The target is the N-terminal MTTase domain of tRNA-2-methylthio-N(6)-dimethylallyladenosine synthase from Carboxydothermus hydrogenoformans, and its site poses a mixed chemical problem. Hydrophobic side chains and exposed backbone lie among lysines, arginines and acids, so a binder must cover greasy surface without stranding polar groups away from water.

Target sequence: KSYYIITHGCQMNVHDSETIAGILESMGFVPSPEEKTADLIIINTCSVRETAENKVFTKIGELKKLKRENPDLVIGVGGCIPQQEKVAKRLLERFPHLDFIFGTHNLPELPKILERVFE

Starting nanobody: QVQLQESGGGLVQPGGSLRLSCAASGFTFSKHNMYWVRQAPEKGLEWVSTIGRGGVNIYYKDSVKGRFTVSRDNAKNTLYLQMNSLKPEDAAQYYCATYDVSEDDREYRGQGTQVTVSS

A model of the two together, with the target as the first chain:
């Protein structure tokens, strides 16, 4: 079980990515050297600026190819962008290859989310 | 081959309740996000609810929020929609749906089940 974290946004988001990595490693995940070899990819988003949102959407779209090549790949989006319920709903509707979404407010629930998704 | 079969529709008075079921086969149900959509006569398809894999992310159309509850039982490969406080505007053919990401987001829907609300 390996993970790869894609950090989008400002330097404040690096700390949240380190927290996510710590949670994953406490669950037995190991870091993957690259996206294409990971069992889990998390896109951690920071800014709600218009241009930052478009870059995140573009990256989510690019990951679809990896999931076609590996249907067991799990892809999640977290951070500031999906913190708003309206945005989170739209992400799941627009990108059916996404497996889960979490916001900054429910980061401590990530282990429970992953247990359900990997069942 | 992907199969989705809806059931549980019927005639109900305003304020009544119905529970719809969707039996799924031919794919790994637990790895798919699932959707309820509906179509009233001479209207287009309307999204009603989304439930993510593992039951993690759940969203509703505003007009049904608080009245409808979506759920899934992955052990039984079954999706549910509990509809309470039904209104005449809820009358429609109800379909469950999913996408097959490995086949370029091909949409699959069942044949639907009719919900009629009349006094």
């Amino acid at each position: 079980k390996s993970y790869y974290i894609i950090t989008h946004g400002c330097q404040m988001n690096v700390h949240d990515s380190e927290t996510i990595a710590g949670i994953l490693e406490s669950m037995g995940f190991v870091p993957s050297p690259e996206e294409k070899t990971a069992d889990l990819i998390i896109i951690n988003t920071c800014s709600v600026r218009e241009t930052a949102e478009n870059k995140v959407f573009t990256k989510i779209g690019e990951l679809k190819k990896l999931k076609r090549e590996n249907p067991d790949l799990v892809i999640g989006v977290g951070g500031c962008i999906p913190q708003q319920e309206k945005v989170a709903k739209r992400l799941l509707e627009r990108f059916p290859h996404l497996d889960f979404i979490f916001g900054t407010h429910n980061l401590p629930e990530l282990p429970k989310i992953l247990e359900r998704v990997f069942e | 081959q992907v199969q989705l079969q809806e059931s549980g529709g019927g005639l109900v008075q305003p304020g009544g309740s119905l529970r719809l079921s969707c039996a799924a086969s031919g794919f790994t149900f637990s790895k798919h996000n699932m959707y309820w959509v509906r179509q009233a006569p001479e209207k287009g398809l309307e999204w009603v609810s989304t439930i993510g894999r593992g039951g993690v992310n759940i969203y509703y159309k505003d007009s049904v929020k608080g009245r409808f509850t979506v759920s899934r039982d992955n052990a039984k490969n079954t999706l549910y929609l509990q509809m309470n406080s039904l209104k005449p505007e809820d009358a429609a053919q109800y379909y469950c749906a999913t996408y097959d990401v490995s086949e370029d987001d091909r949409e699959y829907r069942g044949q639907g089940t009719q919900v009629t609300v009349s006094s």

All structures and binding effects here are computed predictions, not measurements. Numbering is sequential along each chain and follows no antibody scheme. Each step edits the working design, the best binder so far, and is compared with it.

## Step 1: CDR1 and CDR2

Q: What do S30R, V56I and N57Q do together?

A: The variant comes out far behind in the prediction and is dropped. In the starting binder, S30 has no steady partner, V56 rests against target I113 and R116, and N57 meets target L92 and I101, hydrogen-bonding to the I101 backbone. Larger side chains might crowd this patch, but the variant cannot be placed reliably, and no single edit can be blamed.

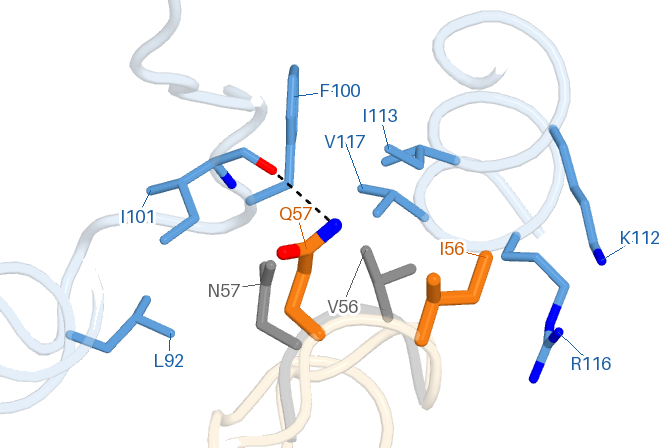
N57Q and V56I near target L92, I101, I113 and R116, with old side chains gray, new ones orange and target residues blue. In every panel, a dashed line is a polar contact in that particular model; only those that persist from model to model count as bonds in the text.

## Step 2: Position 56

Q: How does V56L fare alone in CDR2?

A: It falls behind in the prediction, so valine stays. Its new contacts are uncertain. Leucine is longer and branches farther from the backbone, which suggests that the helix surface at target I113 and R116 suits a compact side chain.

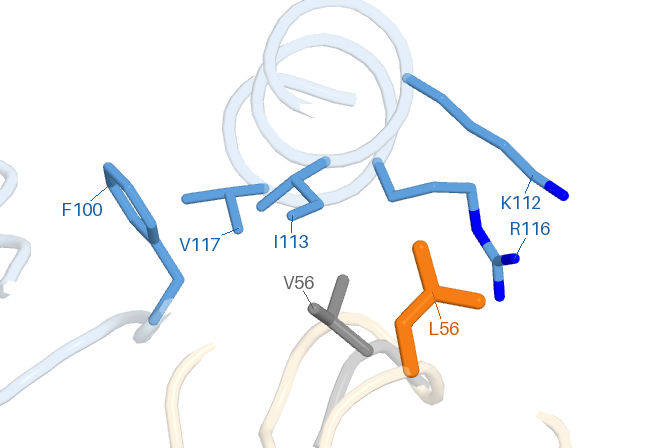
V56L beside target K112, I113 and R116.

## Step 3: Position 102

Q: What follows from S102V in CDR3?

A: This edit comes out ahead in the prediction and joins the working design. Serine only grazes target R68, whereas valine lies against it and hydrogen-bonds to it through the binder backbone. Nonpolar contact with arginine's carbon stem plausibly outweighs the lost contact between binder V101 and target H97.

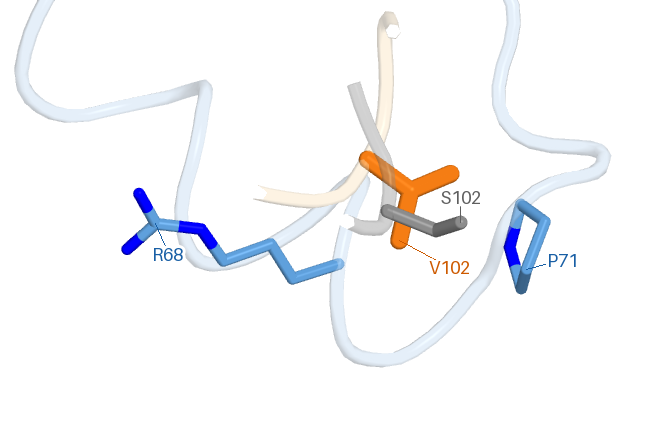
S102V with target R68 and P71.

## Step 4: Along CDR3

Q: How do Y99T, E103Y and D104Y compare?

A: The prediction puts them behind, and none is kept. Binder Y103 gains packing and a backbone hydrogen bond at target R68, but T99 scarcely reaches target P96, which the tyrosine covers, and Y104 finds no lasting partner. Despite some new contacts, binder N33, Y35 and R53 lose their hydrogen bonds to the backbone of target L98, L92 and V117, respectively. That rearrangement may cost more than Y103 gains.

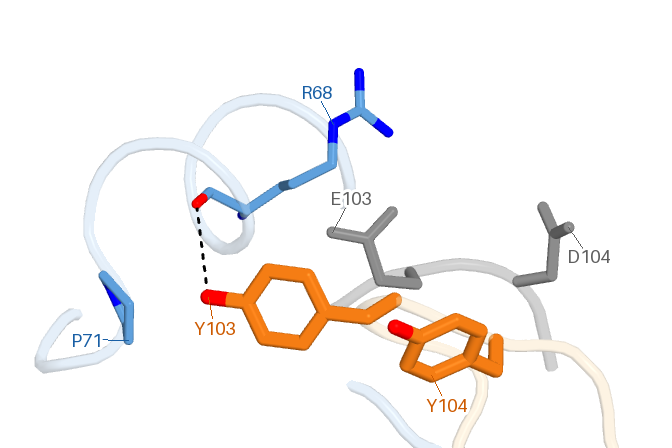
E103Y and D104Y near target R68 and P71.

## Step 5: Positions 33, 57 and 59

Q: What happens with N33Y in CDR1 plus N57S and Y59H in CDR2?

A: They land far behind in the prediction and are discarded. In the working design, N33 and N57 hydrogen-bond to the backbone of target L98 and I101, while Y59 lies along the target helix at E85, A88, K89 and L92. Small amides suit exposed backbone, and a broad ring suits a helix face. All are altered at once, and no dependable pose shows which matters most.

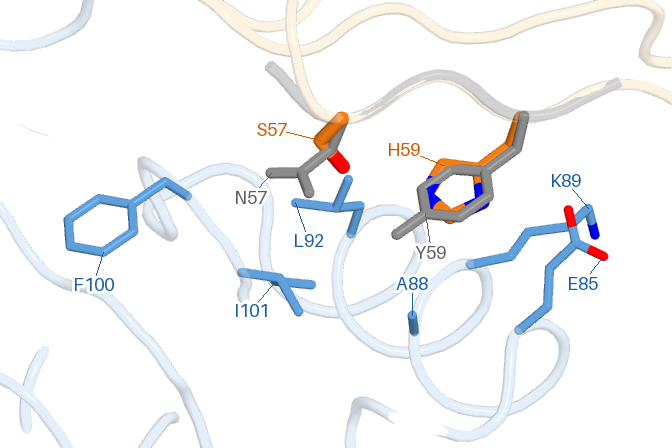
Y59H and N57S, laid onto the earlier design's pose, with target E85, K89, L92 and I101.

## Step 6: Positions 52 and 105

Q: What is the effect of G52L in CDR2 with D105Y in CDR3?

A: The pair comes out far ahead in the prediction, and both are carried forward. Where glycine makes no steady contact, binder L52 reaches target L92 and F100. Binder Y105 trades a salt bridge with target K64 for packing against K64, P96 and H97, plus a hydrogen bond to that histidine. Hydrogen bonds also appear from binder N33 to the target P96 backbone and from the binder Y60 backbone to target K89. Added hydrophobic burial is a likely cause, though each edit's share is unknown.

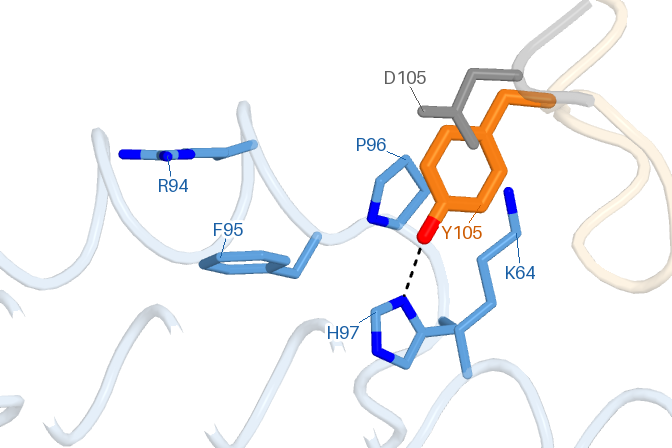
D105Y beside target K64, P96 and H97.

## Step 7: Position 105

Q: Where does Y105V leave the design?

A: It comes out level in the prediction, and tyrosine stays. Valine still touches target K64 and P96 but gives up H97, so the ring and its hydrogen bond appear dispensable.

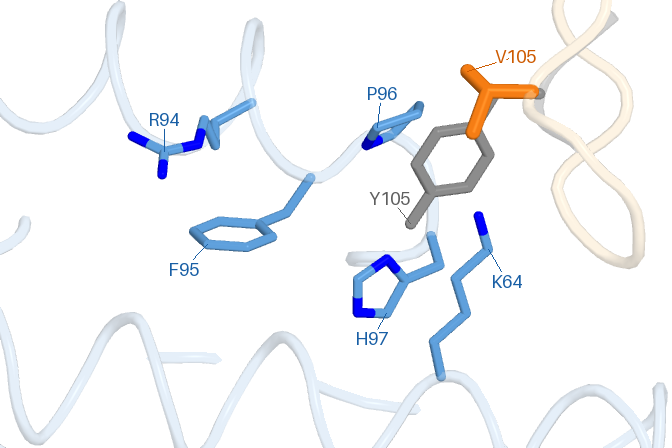
Y105V with target K64, P96 and H97.

## Step 8: Positions 57 and 99

Q: What do N57Q and Y99H change?

A: The prediction is about even, so neither is adopted. Binder Q57 keeps the hydrogen bond to the target I101 backbone and also reaches target F100 and I113, while H99 still covers target P96. Hydrogen bonds from binder N33 to target P96 and binder Y105 to target H97 disappear, perhaps cancelling the gains. Glutamine seems tolerable here, which cautions against blaming it for step 1.

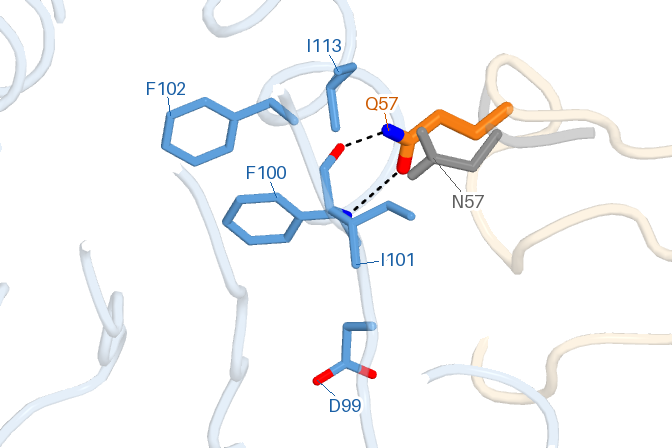
N57Q among target F100, I101 and I113.

## Step 9: Positions 31 and 59

Q: How does the binder respond to K31G and Y59R?

A: It drops far behind in the prediction, and both are rejected. No trustworthy pose emerges. Glycine cannot keep the salt bridge from binder K31 to target D72, and arginine would replace a packed ring with a positive charge near target K89. Either could explain the loss.

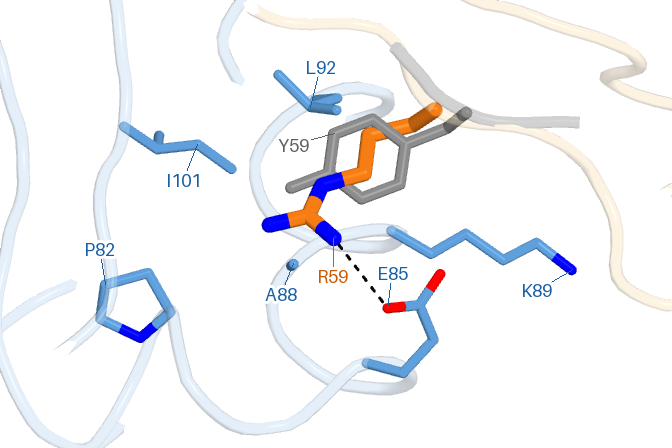
Y59R near target E85, A88, K89 and L92.

## Step 10: CDR1 and CDR3

Q: What comes of combining S30R, Y99H and E103R?

A: The combination comes out ahead in the prediction and becomes the working design. The contacts do little to explain why. Binder R30 just brushes target E119, H99 stays on target P96, and R103 has no steady partner. Binder V101 gains target K67, while Y59 loses target I101.

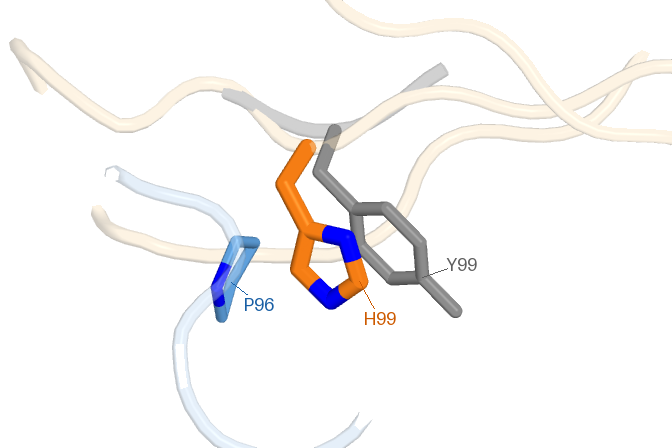
Y99H against target P96.

## Step 11: Positions 33, 53 and 59

Q: How do N33D, R53K and Y59V fare?

A: They finish far behind in the prediction and are set aside, with no clear placement on the target. In the working design, R53 of CDR2 packs against target D99 and V117, forming a salt bridge with the first and a hydrogen bond to the backbone of the second. Lysine keeps the charge but lacks arginine's spread of donors. Aspartate loses N33's side-chain donor, and valine loses Y59's ring, so each edit could contribute.

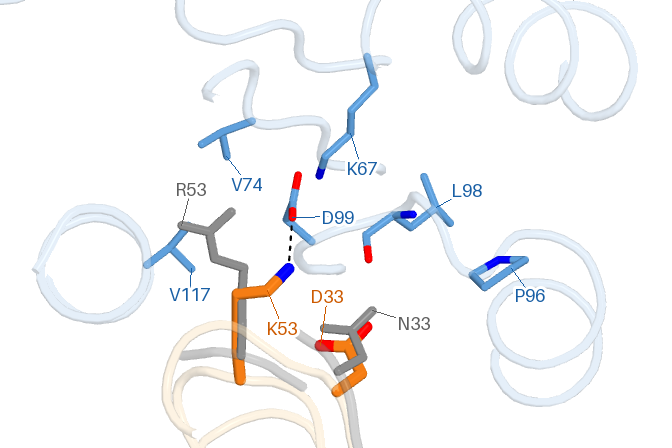
R53K and N33D near target P96, L98, D99 and V117.

## Step 12: Position 30

Q: What does R30K do in CDR1?

A: The two designs roughly tie in the prediction, and arginine remains. Lysine turns a glancing contact with target E119 into a hydrogen bond to its backbone. A bond at the end of the chain, probably competing with water, may be worth little.

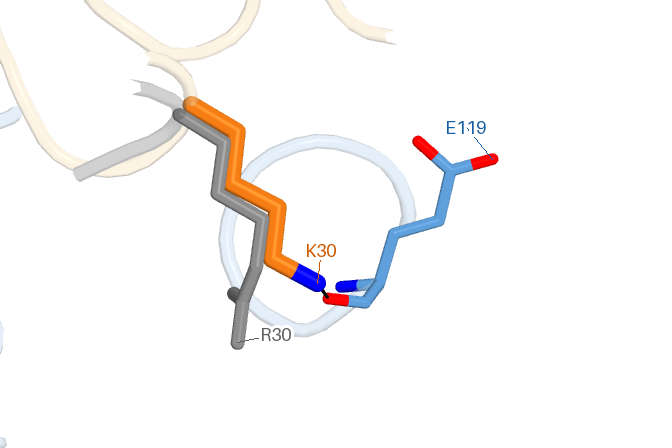
R30K beside target E119.

## Step 13: Position 53

Q: What is the result of R53H alone?

A: Histidine comes out far behind in the prediction, so arginine stays. Binder H53 still touches target D99 and V117 and hydrogen-bonds to D99, but the salt bridge and the bond to the V117 backbone are gone. Binder V101 also loses target K67. Arginine's reach and charge seem to outweigh its closeness to the positive target K67.

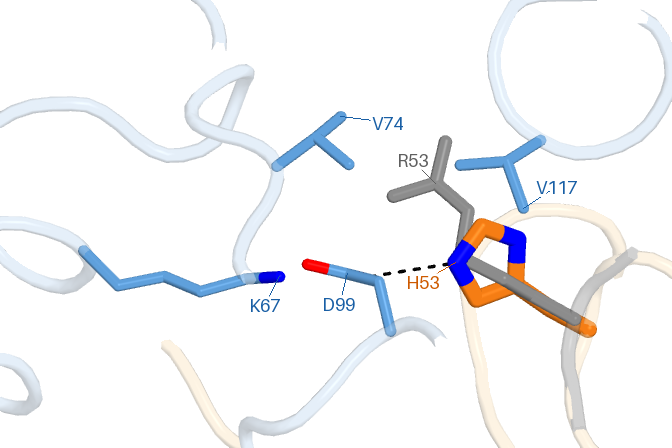
R53H with target K67, D99 and V117.

## Step 14: Positions 33, 53 and 59

Q: What about N33L, R53N and Y59H?

A: The prediction places this variant far behind, and the working design stands. Its contacts cannot be read with confidence. Leucine cannot supply N33's side-chain hydrogen bonds, asparagine cannot form a salt bridge with target D99, and histidine offers less surface than tyrosine. Any of these may matter.

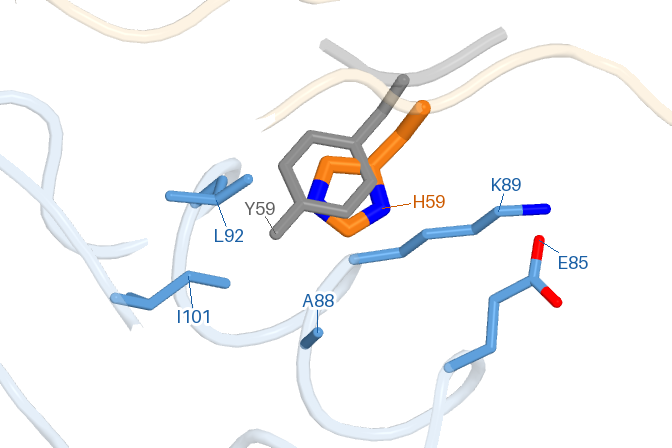
Y59H near target E85, A88, K89 and L92.

## Step 15: Positions 30, 33 and 52

Q: Where do R30F, N33D and L52F lead?

A: They come out far behind in the prediction and are not retained. With the pose unresolved, the reasons are conjecture. Binder D33 would bring a negative charge toward the backbone carbonyls of target P96 and L98, and F52 may overfill the space by target L92 and F100. Binder R30 has little contact to lose.

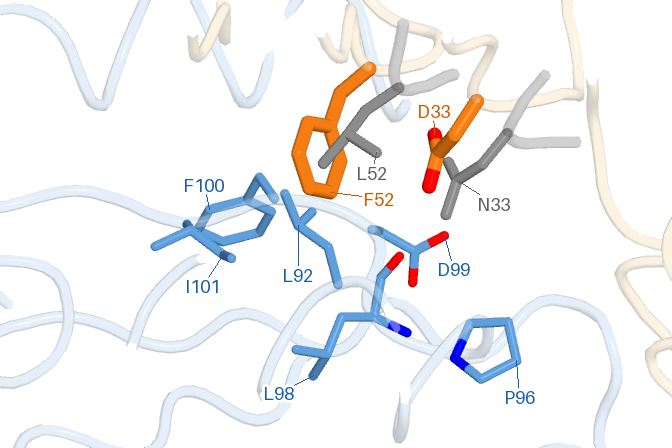
L52F and N33D among target L92, P96, L98 and F100.

## Step 16: Along CDR2

Q: How do R53N, N57H and Y59F compare?

A: This set trails far behind in the prediction and is dropped. Binder H57 preserves the bond to the target I101 backbone, and F59 preserves the helix contacts. Binder N53, however, makes only a hydrogen bond to target D99, losing the salt bridge and all contact with target V117. Given step 13, R53N is the likeliest cause.

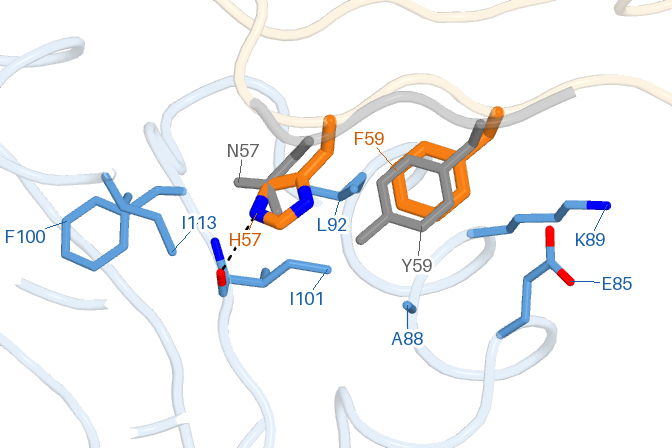
Y59F and N57H with target E85, K89, L92, F100 and I101.

## Step 17: Positions 33 and 53

Q: What happens with N33Y and R53Y?

A: The pair ends up far behind in the prediction, and neither is kept. No convincing bound arrangement is found. Bulky neutral rings probably cannot reproduce the close approach of binder N33 to the target backbone or the charge pairing of binder R53 with target D99.

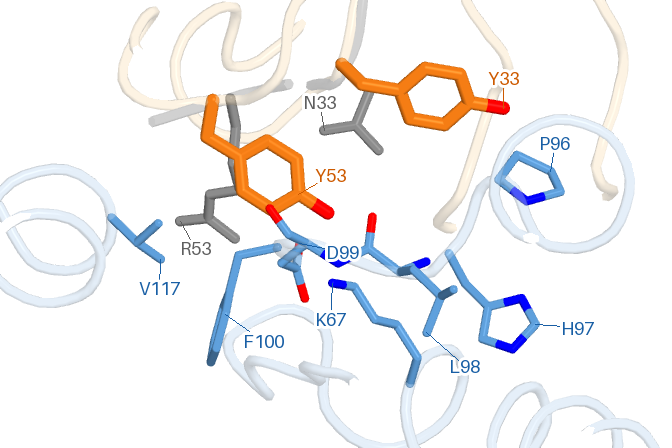
R53Y and N33Y, laid onto the earlier design's pose, near target P96, L98, D99 and V117.

## Step 18: Position 99

Q: What does the reversal H99Y do?

A: It comes out level in the prediction, so histidine stays. Either ring covers target P96, and binder Y59 regains target I101 without evident benefit. The gain in step 10 therefore probably comes from S30R, E103R or both.

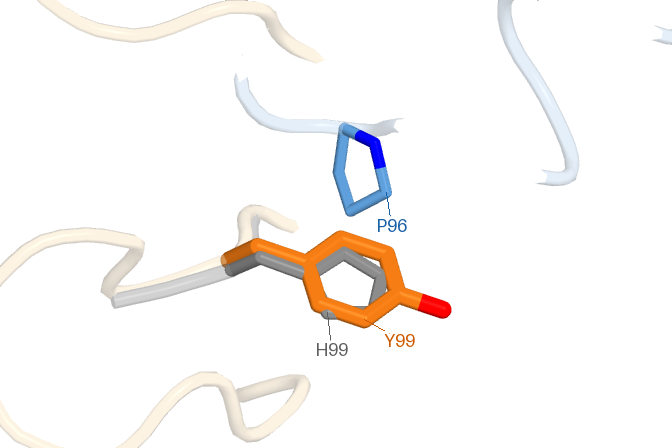
H99Y against target P96.

## What the target wants

The best design is the one formed in step 10. It carries S30R, G52L, Y99H, S102V, E103R and D105Y, and comes out far ahead of the start in the prediction, with a confidently modelled interface.

Final sequence: QVQLQESGGGLVQPGGSLRLSCAASGFTFRKHNMYWVRQAPEKGLEWVSTILRGGVNIYYKDSVKGRFTVSRDNAKNTLYLQMNSLKPEDAAQYYCATHDVVRDYREYRGQGTQVTVSS

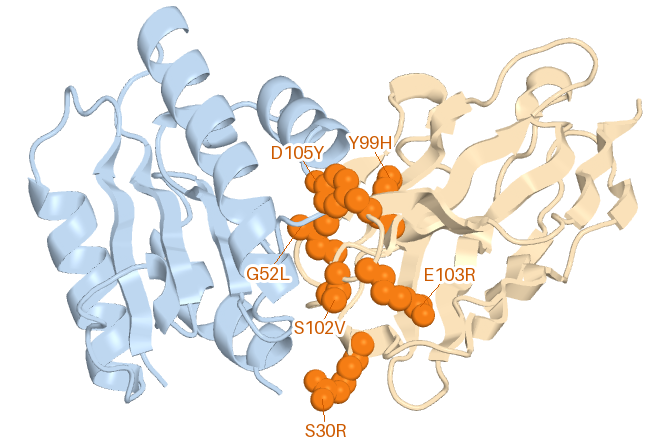
The whole final complex, with the target pale blue, the binder pale orange and side chains that differ from the start as orange spheres.

The predictions favor a binder that pairs with exposed target backbone and covers the hydrophobic surface beside it. Single edits support arginine at binder position 53, spanning target D99 and V117, and compact valine at 56, against target I113. Combined edits suggest asparagine at 33 for the target P96 and L98 backbone, a hydrogen-bonding side chain at 57 for the target I101 backbone, leucine at 52 for target L92 and F100, and a large aromatic ring at 59 along the neighboring helix. Binder K31 adds a salt bridge to target D72.

In CDR3, the predictions favor packing, with some latitude: histidine or tyrosine at 99, valine over serine at 102, and tyrosine or valine at 105. They disfavor replacing binder R53 or lengthening V56, and, less specifically, combinations that replace N33 or put a smaller or charged residue at 59. An extra hydrogen bond at the rim brings no clear predicted gain by itself.